User: The target is a BrnT family toxin from Pseudomonadota, and the sequence may be only one domain of it. BrnT proteins are the toxin half of a bacterial toxin-antitoxin pair.
Target sequence: MKIEYDTLKNQRNIAERSIDFNSVKDFDFATAFFFIDKRKSYPEIRYIAVGYLKKRLHVLCFSKINNGIRVISFRKANAREGVKYEKLLTLD
The binder is a 91-residue minibinder built from helices.
Starting binder sequence: RKKRRLLLWLIDSFFMAEFFAEMANDAESFKMVLRIYKRYLRFFDSFLEEMDKDKGGFSKEELKEVRRSYKKYKKQYEELKKEYKEFKKSQ

Folding the sequences together gives this model.
């Protein structure tokens, strides 16, 4: 799976959040929950995945590309998002 | 209303599963997408069980389309399992 992103956005994310967009390759998509980002009318559909990177819940925003994804944002989940994730687990 | 949001979420989740299925090309990616399908089919099964008890404002025609979608995704899952078996043989 290819991982694309804006290099300047990634540099900022590393500097401000200590998260490299390339770490998405270690993100657990199999146990993540997916949503379509409806906050704006985007030219391409944007997806949100809430799931684990290693042992910490994260929120990944991305769009589809040929054979991969374009990372738009990648950050740790906040407490409210963690509560929501736990609620969705009760559907399992 | 709650049931409609859950249905939309299930459909959106399967769009994502189909996307990962298109990219599956190694053992890790096949296993990942098979887990995604299995999980969301389980959610869909539970949704259909709830619809058998309470249709939640869904028309008969809408329920027919919902069951058609479920059958489509279940068929995709079975085909993907076969594809993974063939992939393993070629290794």
């Amino acid at each position: 799976m290819k991982i694309e992103y804006d290099t300047l956005k990634n540099q900022r994310n590393i500097a401000e959040r200590s998260i490299d967009f390339n770490s998405v390759k270690d993100f657990d998509f199999a146990t993540a929950f997916f949503f379509i980002d409806k906050r704006k009318s985007y030219p391409e559909i944007r997806y949100i995945a809430v799931g684990y990177l290693k042992k910490r819940l994260h929120v990944l925003c991305f769009s589809k590309i040929n054979n991969g994804i374009r990372v738009i944002s990648f950050r740790k989940a906040n407490a409210r998002e963690g509560v929501k994730y736990e609620k969705l687990l009760t559907l399992d | 209303r709650k049931k409609r949001r859950l249905l939309l979420w299930l459909i959106d989740s399967f769009f994502m599963a189909e996307f990962f299925a298109e990219m599956a090309n190694d053992a890790e990616s096949f296993k990942m997408v098979l887990r995604i399908y299995k999980r969301y089919l389980r959610f869909f099964d539970s949704f259909l069980e709830e619809m058998d008890k309470d249709k939640g404002g869904f028309s008969k025609e809408e329920l027919k389309e919902v069951r058609r979608s479920y059958k489509k995704y279940k068929k995709q899952y079975e085909e993907l399992k076969k594809e993974y078996k063939e992939f393993k043989k070629s290794q």
What does the binding site look like, and how far can the answers be trusted?

Advisor: The target offers a mostly greasy surface. Its strand residues F33, F34, F35 and I36 lie at the centre, next to a loop of F29, A30, T31 and A32. The C-terminal end adds L88, L89, L91 and the acidic D92, while K38 and K64 bring positive charge. Two binder helices cover this surface. As for trust, every structure and every effect on binding here is a model's reasonable guess, and nothing has been measured.

User: Start with helix 2 of the binder. What does F43P do, trading an aromatic ring for proline?

Advisor: Predicted affinity decreases sharply, so the starting design remains the parent. In the parent, the binder's F43 packs against the target's F33, L91 and D92. With P43, the model no longer places the residue with any confidence. A likely reason is that proline disrupts helices, and this position is inside one.

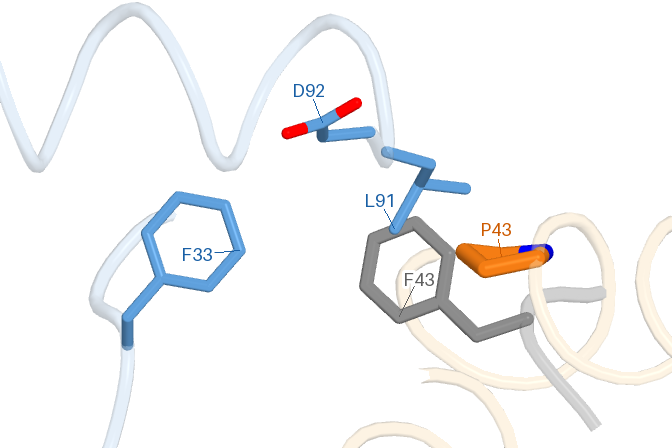
Close-up of F43P, with the old side chain in gray, the new one in orange and target residues F33, L91 and D92 in blue. In every panel, a dashed line is a polar contact in that particular model; the text follows the consensus of the predictions, so the two can differ.

User: Next is a double variant on the same helix, I36T/F43L. Both side chains become smaller, and one becomes more polar. What happens?

Advisor: This variant also brings a large drop in predicted affinity, and the parent is unchanged. The binder's I36 packs on the target's A30, and F43 on F33, L91 and D92; neither replacement is placed confidently. Threonine is more polar than isoleucine, which may suit the greasy loop poorly, but this variant alone can't say which mutation does the harm.

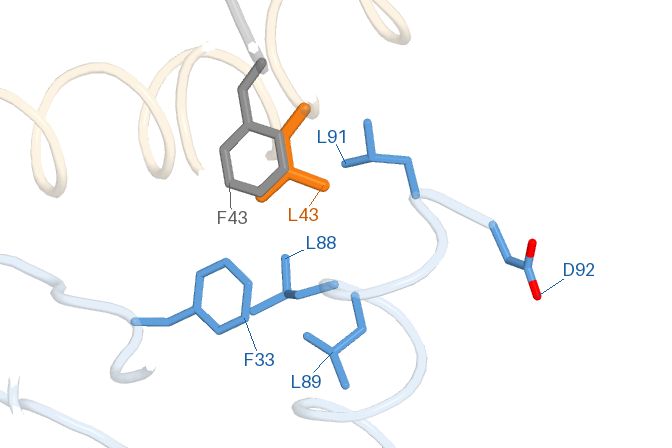
Close-up of F43L from the double variant, with target residues F33, L88, L89, L91 and D92.

User: What if position 43 takes a long, charged side chain instead, F43K?

Advisor: Predicted affinity decreases, though less severely than with proline, and the parent stays. K43 still packs on the target's F33 and L91 and adds a hydrogen bond to the backbone of L88, but it loses D92. Nearby, the binder's W9 lets go of L91 and R39 loses its salt bridge with D92, while Y40 gains packing on F33. Perhaps a charged side chain is simply a poor match for the greasy F33 and L91.

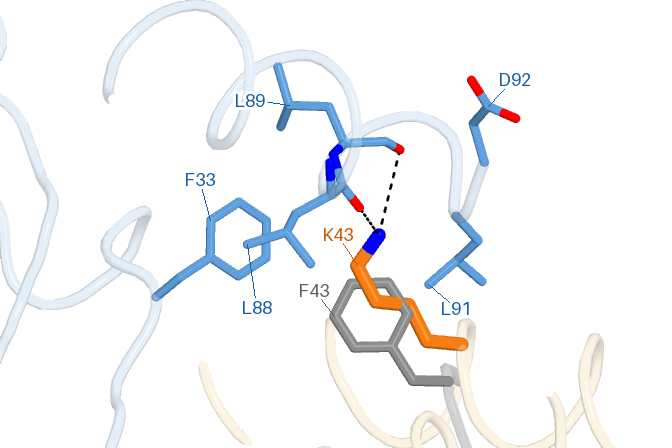
Close-up of F43K, with target residues F33, L88, L89, L91 and D92.

User: One helical turn earlier sits R39. What does R39T do?

Advisor: It lowers predicted affinity, so the parent keeps its arginine. R39 does several jobs: its side chain hydrogen-bonds to the backbone of the target's T31 and A32, packs on T31 and F33, and forms a salt bridge with D92. T39 has no confidently modelled contact to replace these. Threonine is shorter and uncharged, so it probably cannot cover the same ground.

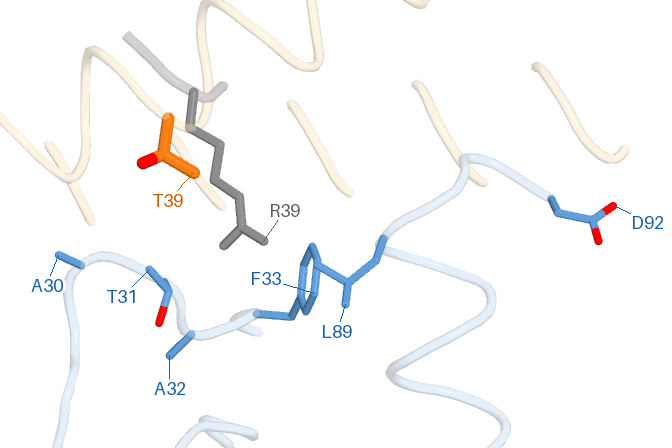
Close-up of R39T, with target residues A30, T31, A32, F33, L89 and D92.

User: Now F43L by itself, with I36 left alone?

Advisor: Predicted affinity increases, and F43L is carried into the new parent. This also clarifies the earlier double variant: since F43L alone is favored, the harm there appears with I36T. The contacts don't explain the gain. L43 packs only on the target's L91, W9 loses L91, and R39 loses its salt bridge with D92. In partial exchange, F20 reaches M1 and Y40 packs on F33.

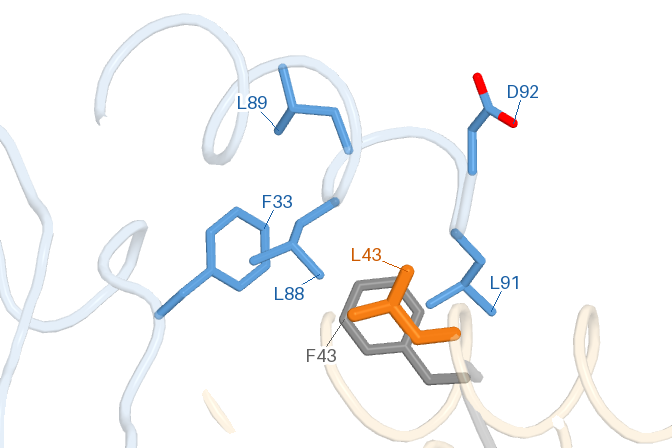
Close-up of F43L, with target residues F33, L88, L89, L91 and D92.

User: Further along helix 2, E50K reverses a charge. How does that fare?

Advisor: Predicted affinity increases again, and E50K joins F43L in the parent. E50 has no steady contact with the target, whereas K50 packs on L91. The long lysine side chain plausibly gives this end of the helix a hold on the target's C-terminal end that glutamate lacks.

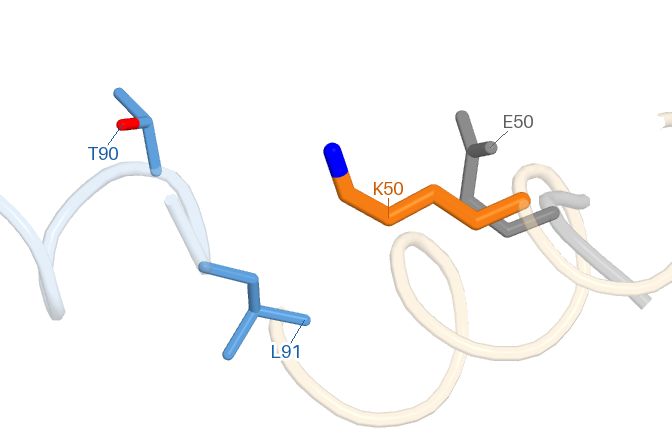
Close-up of E50K, with target residues T90 and L91.

User: Turn to helix 1. What does W9M do, swapping a large aromatic for a flexible, greasy side chain?

Advisor: There is a steep fall in predicted affinity, and W9 stays in the parent. In this parent, W9 packs on the target's F33, F35 and L88, and its side chain hydrogen-bonds to the backbone of F34. M9 keeps F33 and F35 but loses the other two contacts. Methionine's side chain has no N-H to offer, so it probably can't replace that hydrogen bond. The binder's R39 and Y40 also lose hydrogen bonds, to Y85 and the F34 backbone; new contacts from K2 to D92 and S13 to the F34 backbone don't make up for it.

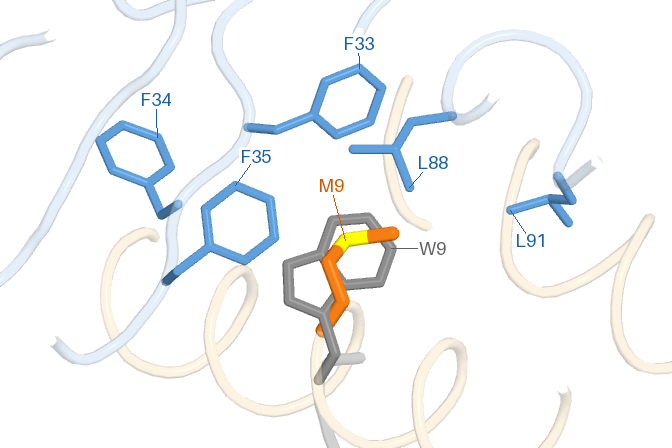
Close-up of W9M, with target residues F33, F34, F35, L88 and L91.

User: And M23I/L43F, which changes the far end of helix 1 and puts phenylalanine back at 43?

Advisor: Predicted affinity decreases, and neither mutation is kept. I23 holds the target's M1 and N67 but loses G68. F43 regains D92 alongside F33 and L91, yet R39 loses its hydrogen bond to Y85, and Y40 loses both its F33 packing and its hydrogen bond to the F34 backbone. The drop fits the earlier preference for leucine at 43, but the pair doesn't show what M23I does alone.

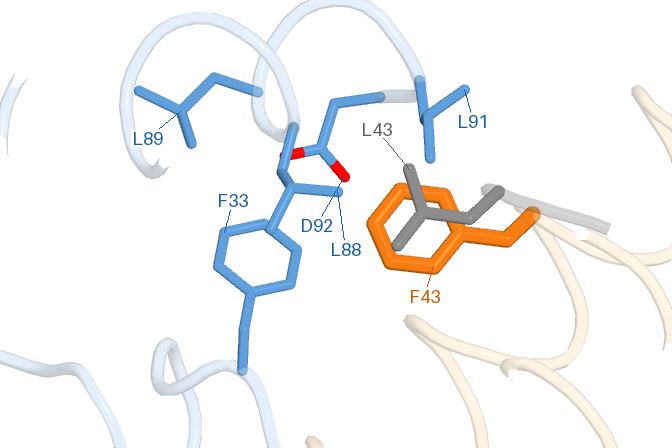
Close-up of L43F from the double variant, with target residues F33, L88, L89, L91 and D92.

User: What about I36M, a longer greasy side chain in the middle of helix 2?

Advisor: The variant has lower predicted affinity than the parent, so I36 remains. I36 packs on the target's F29 and A30; M36 trades F29 for F34. D12 and S13 gain contacts with the strand, but W9 and Y40 lose hydrogen bonds to the F34 backbone, and R39 loses the one to Y85. Methionine is greasy too, so polarity isn't the issue; its different shape may disturb the neighbors.

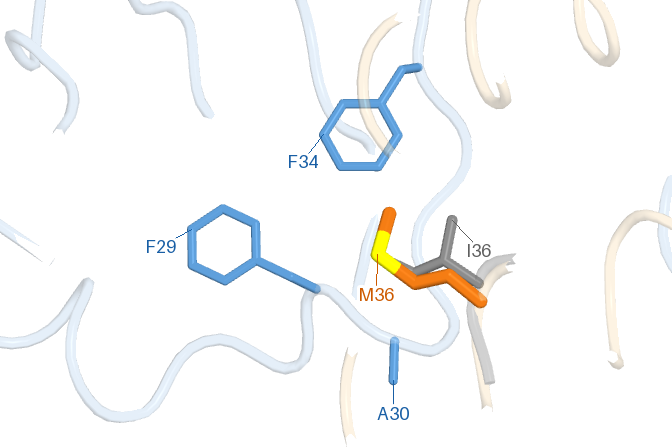
Close-up of I36M, with target residues F29, A30 and F34.

User: Then M23Q/L43F, with a polar side chain at 23 and phenylalanine again at 43?

Advisor: Predicted affinity drops heavily, and the parent is unchanged. Q23 keeps only the target's N67, losing M1 and G68. F43 again touches F33, L91 and D92, while R39 loses its hydrogen bond to Y85. Polar glutamine is probably a weaker partner for the greasy M1, though the two mutations cannot be separated here.

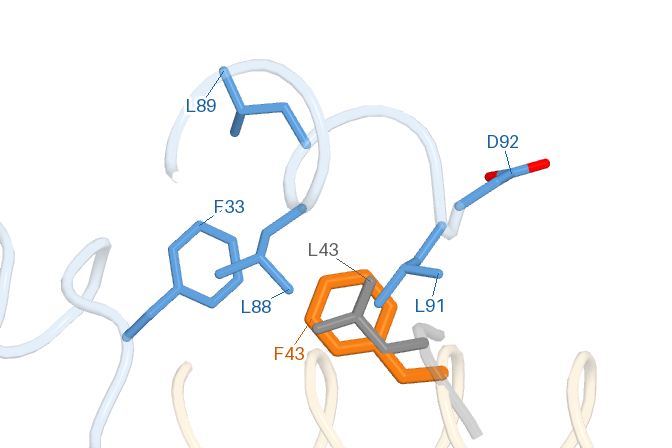
Close-up of L43F from the double variant, with target residues F33, L88, L89, L91 and D92.

User: Back on helix 1, F15E replaces an aromatic with an acid. What is the result?

Advisor: Predicted affinity increases, and F15E enters the parent. F15 makes no steady contact with the target, and E15 comes only marginally near K64. Opposite charges may help a little, but so slight a contact hardly explains the gain.

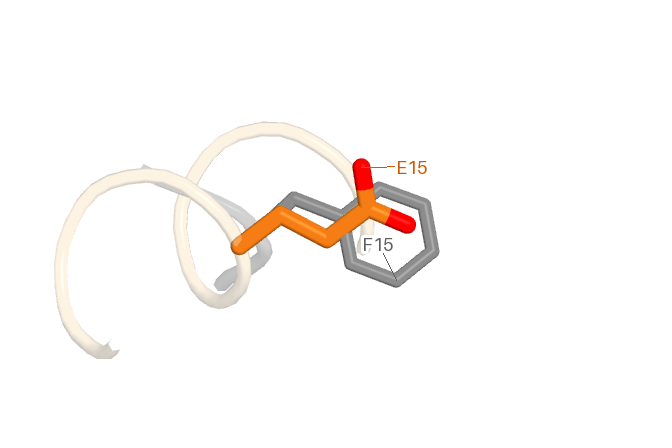
Close-up of F15E, with no target residue close enough to be drawn.

User: Now M16V/M23I, which puts two branched side chains on helix 1?

Advisor: Predicted affinity increases, and both mutations are carried forward. V16 keeps the target's F34 and Y47 but gives up F62; I23 holds M1 and N67, just as M23 does in this parent. Around them, D12 forms a salt bridge with K38, S13 hydrogen-bonds to the F34 backbone, and I36 packs on F34. These new contacts may account for the gain, but credit can't be divided between the two mutations.

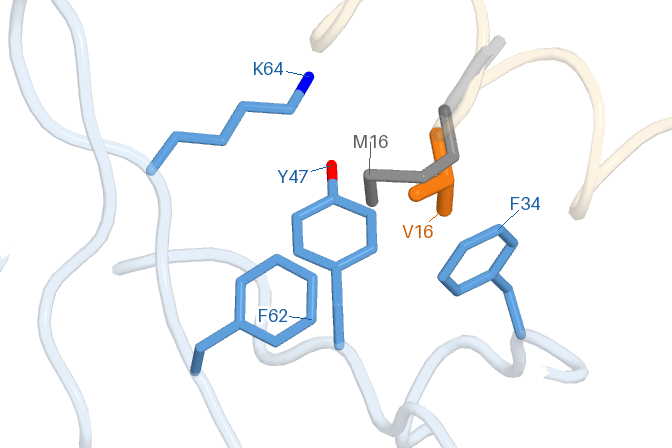
Close-up of M16V from the double variant, with target residues F34, Y47, F62 and K64.

User: D12 is on the same helix. What does the charge reversal D12K do?

Advisor: It decreases predicted affinity, and D12 stays. K12 still packs on the target's I36, but the salt bridge with K38 is gone, as is S13's hydrogen bond to the F34 backbone. Two lysines repel each other, which is the likely problem.

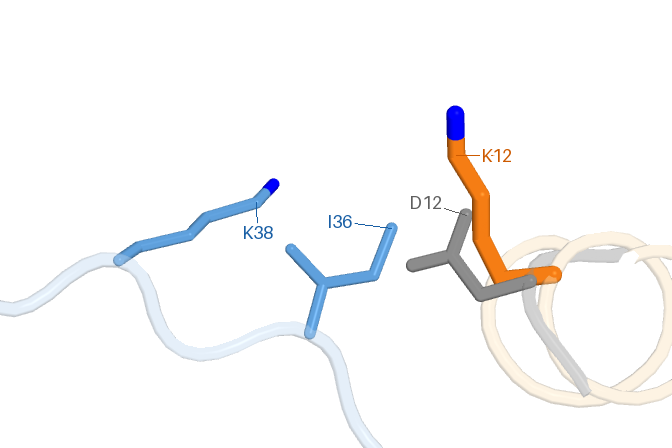
Close-up of D12K, with target residues I36 and K38.

User: And D12H/F47T, which also alters helix 2?

Advisor: Predicted affinity falls a long way, and the parent stands. H12 has no steady contact, so both I36 and the K38 salt bridge are lost. Position 47 touches L91 only slightly before and after. R39 and Y40 also lose contacts with the strand and its loop. Losing the acid opposite K38 is a plausible cause, but F47T's share is unknown.

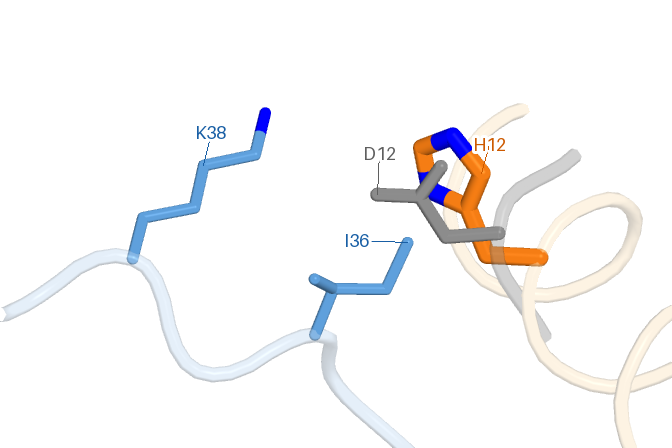
Close-up of D12H from the double variant, with target residues I36 and K38.

User: Does the small, uncharged D12T behave differently?

Advisor: No, predicted affinity again decreases strongly, and D12 is retained. T12 packs on the target's F35 and I36, but without a charge it can't pair with K38. S13's hydrogen bond to the F34 backbone and I36's packing on F34 disappear too. Why this ranks below the lysine variant isn't clear from the contacts.

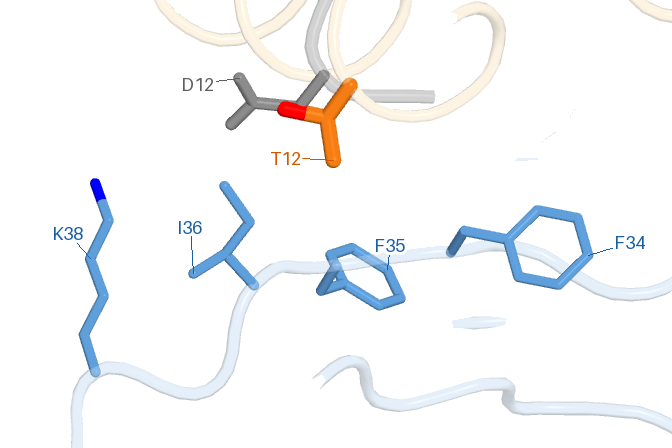
Close-up of D12T, with target residues F34, F35, I36 and K38.

User: With the parent now changed at several positions, what does W9M do in this new setting?

Advisor: Predicted affinity decreases sharply here as well, so W9 stays. M9 keeps the target's F33 and F35 but once more loses L88 and the hydrogen bond to the F34 backbone. D12 gives up its salt bridge with K38, and Y40 its hydrogen bond to F34. The same inference holds: methionine can't replace tryptophan's hydrogen bond.

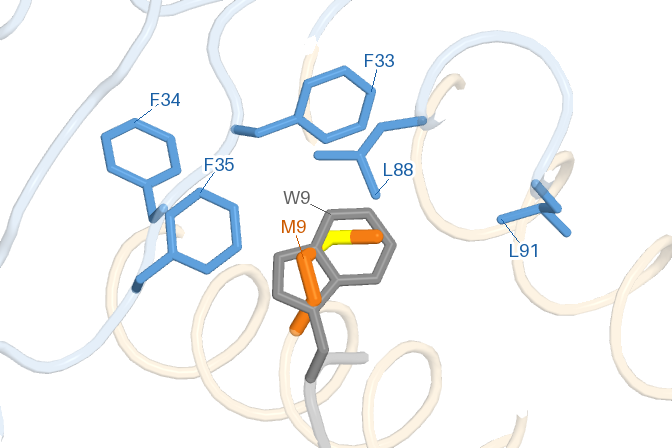
Close-up of W9M, with target residues F33, F34, F35, L88 and L91.

User: Which design ends up best, and what does this target want from a binder?

Advisor: The best is the last parent, carrying F15E/M16V/M23I/F43L/E50K, with predicted affinity far above that of the starting design.
Final binder sequence: RKKRRLLLWLIDSFEVAEFFAEIANDAESFKMVLRIYKRYLRLFDSFLEKMDKDKGGFSKEELKEVRRSYKKYKKQYEELKKEYKEFKKSQ

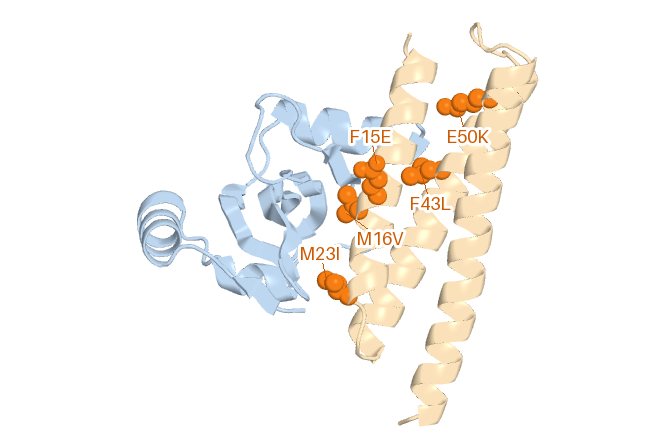
The whole final complex, with the target in pale blue, the binder in pale orange and the side chains that differ from the start as orange spheres.

The predictions favor a greasy two-helix face with a few well-placed polar groups. On helix 1, position 9 wants tryptophan, which both packs on the strand and hydrogen-bonds to it; methionine fails in two different parents. Position 12 wants an acid facing K38. Valine at 16 and isoleucine at 23 are favored together, though their separate effects are unknown, and glutamate suits 15 for reasons the contacts leave open.

On helix 2, isoleucine fits 36 better than threonine or methionine, and arginine at 39 reaches the loop backbone in a way threonine doesn't. Leucine is preferred at 43 over phenylalanine, lysine or proline, and lysine at 50 holds the target's C-terminal end. F19, F20 and Y40 also make contact in the final model, but no variant tests them.

The things to avoid are proline within the helix, a positive charge beside K38, and polar replacements where the binder meets the greasy surface. More contacts don't always mean a better prediction, as F43L shows.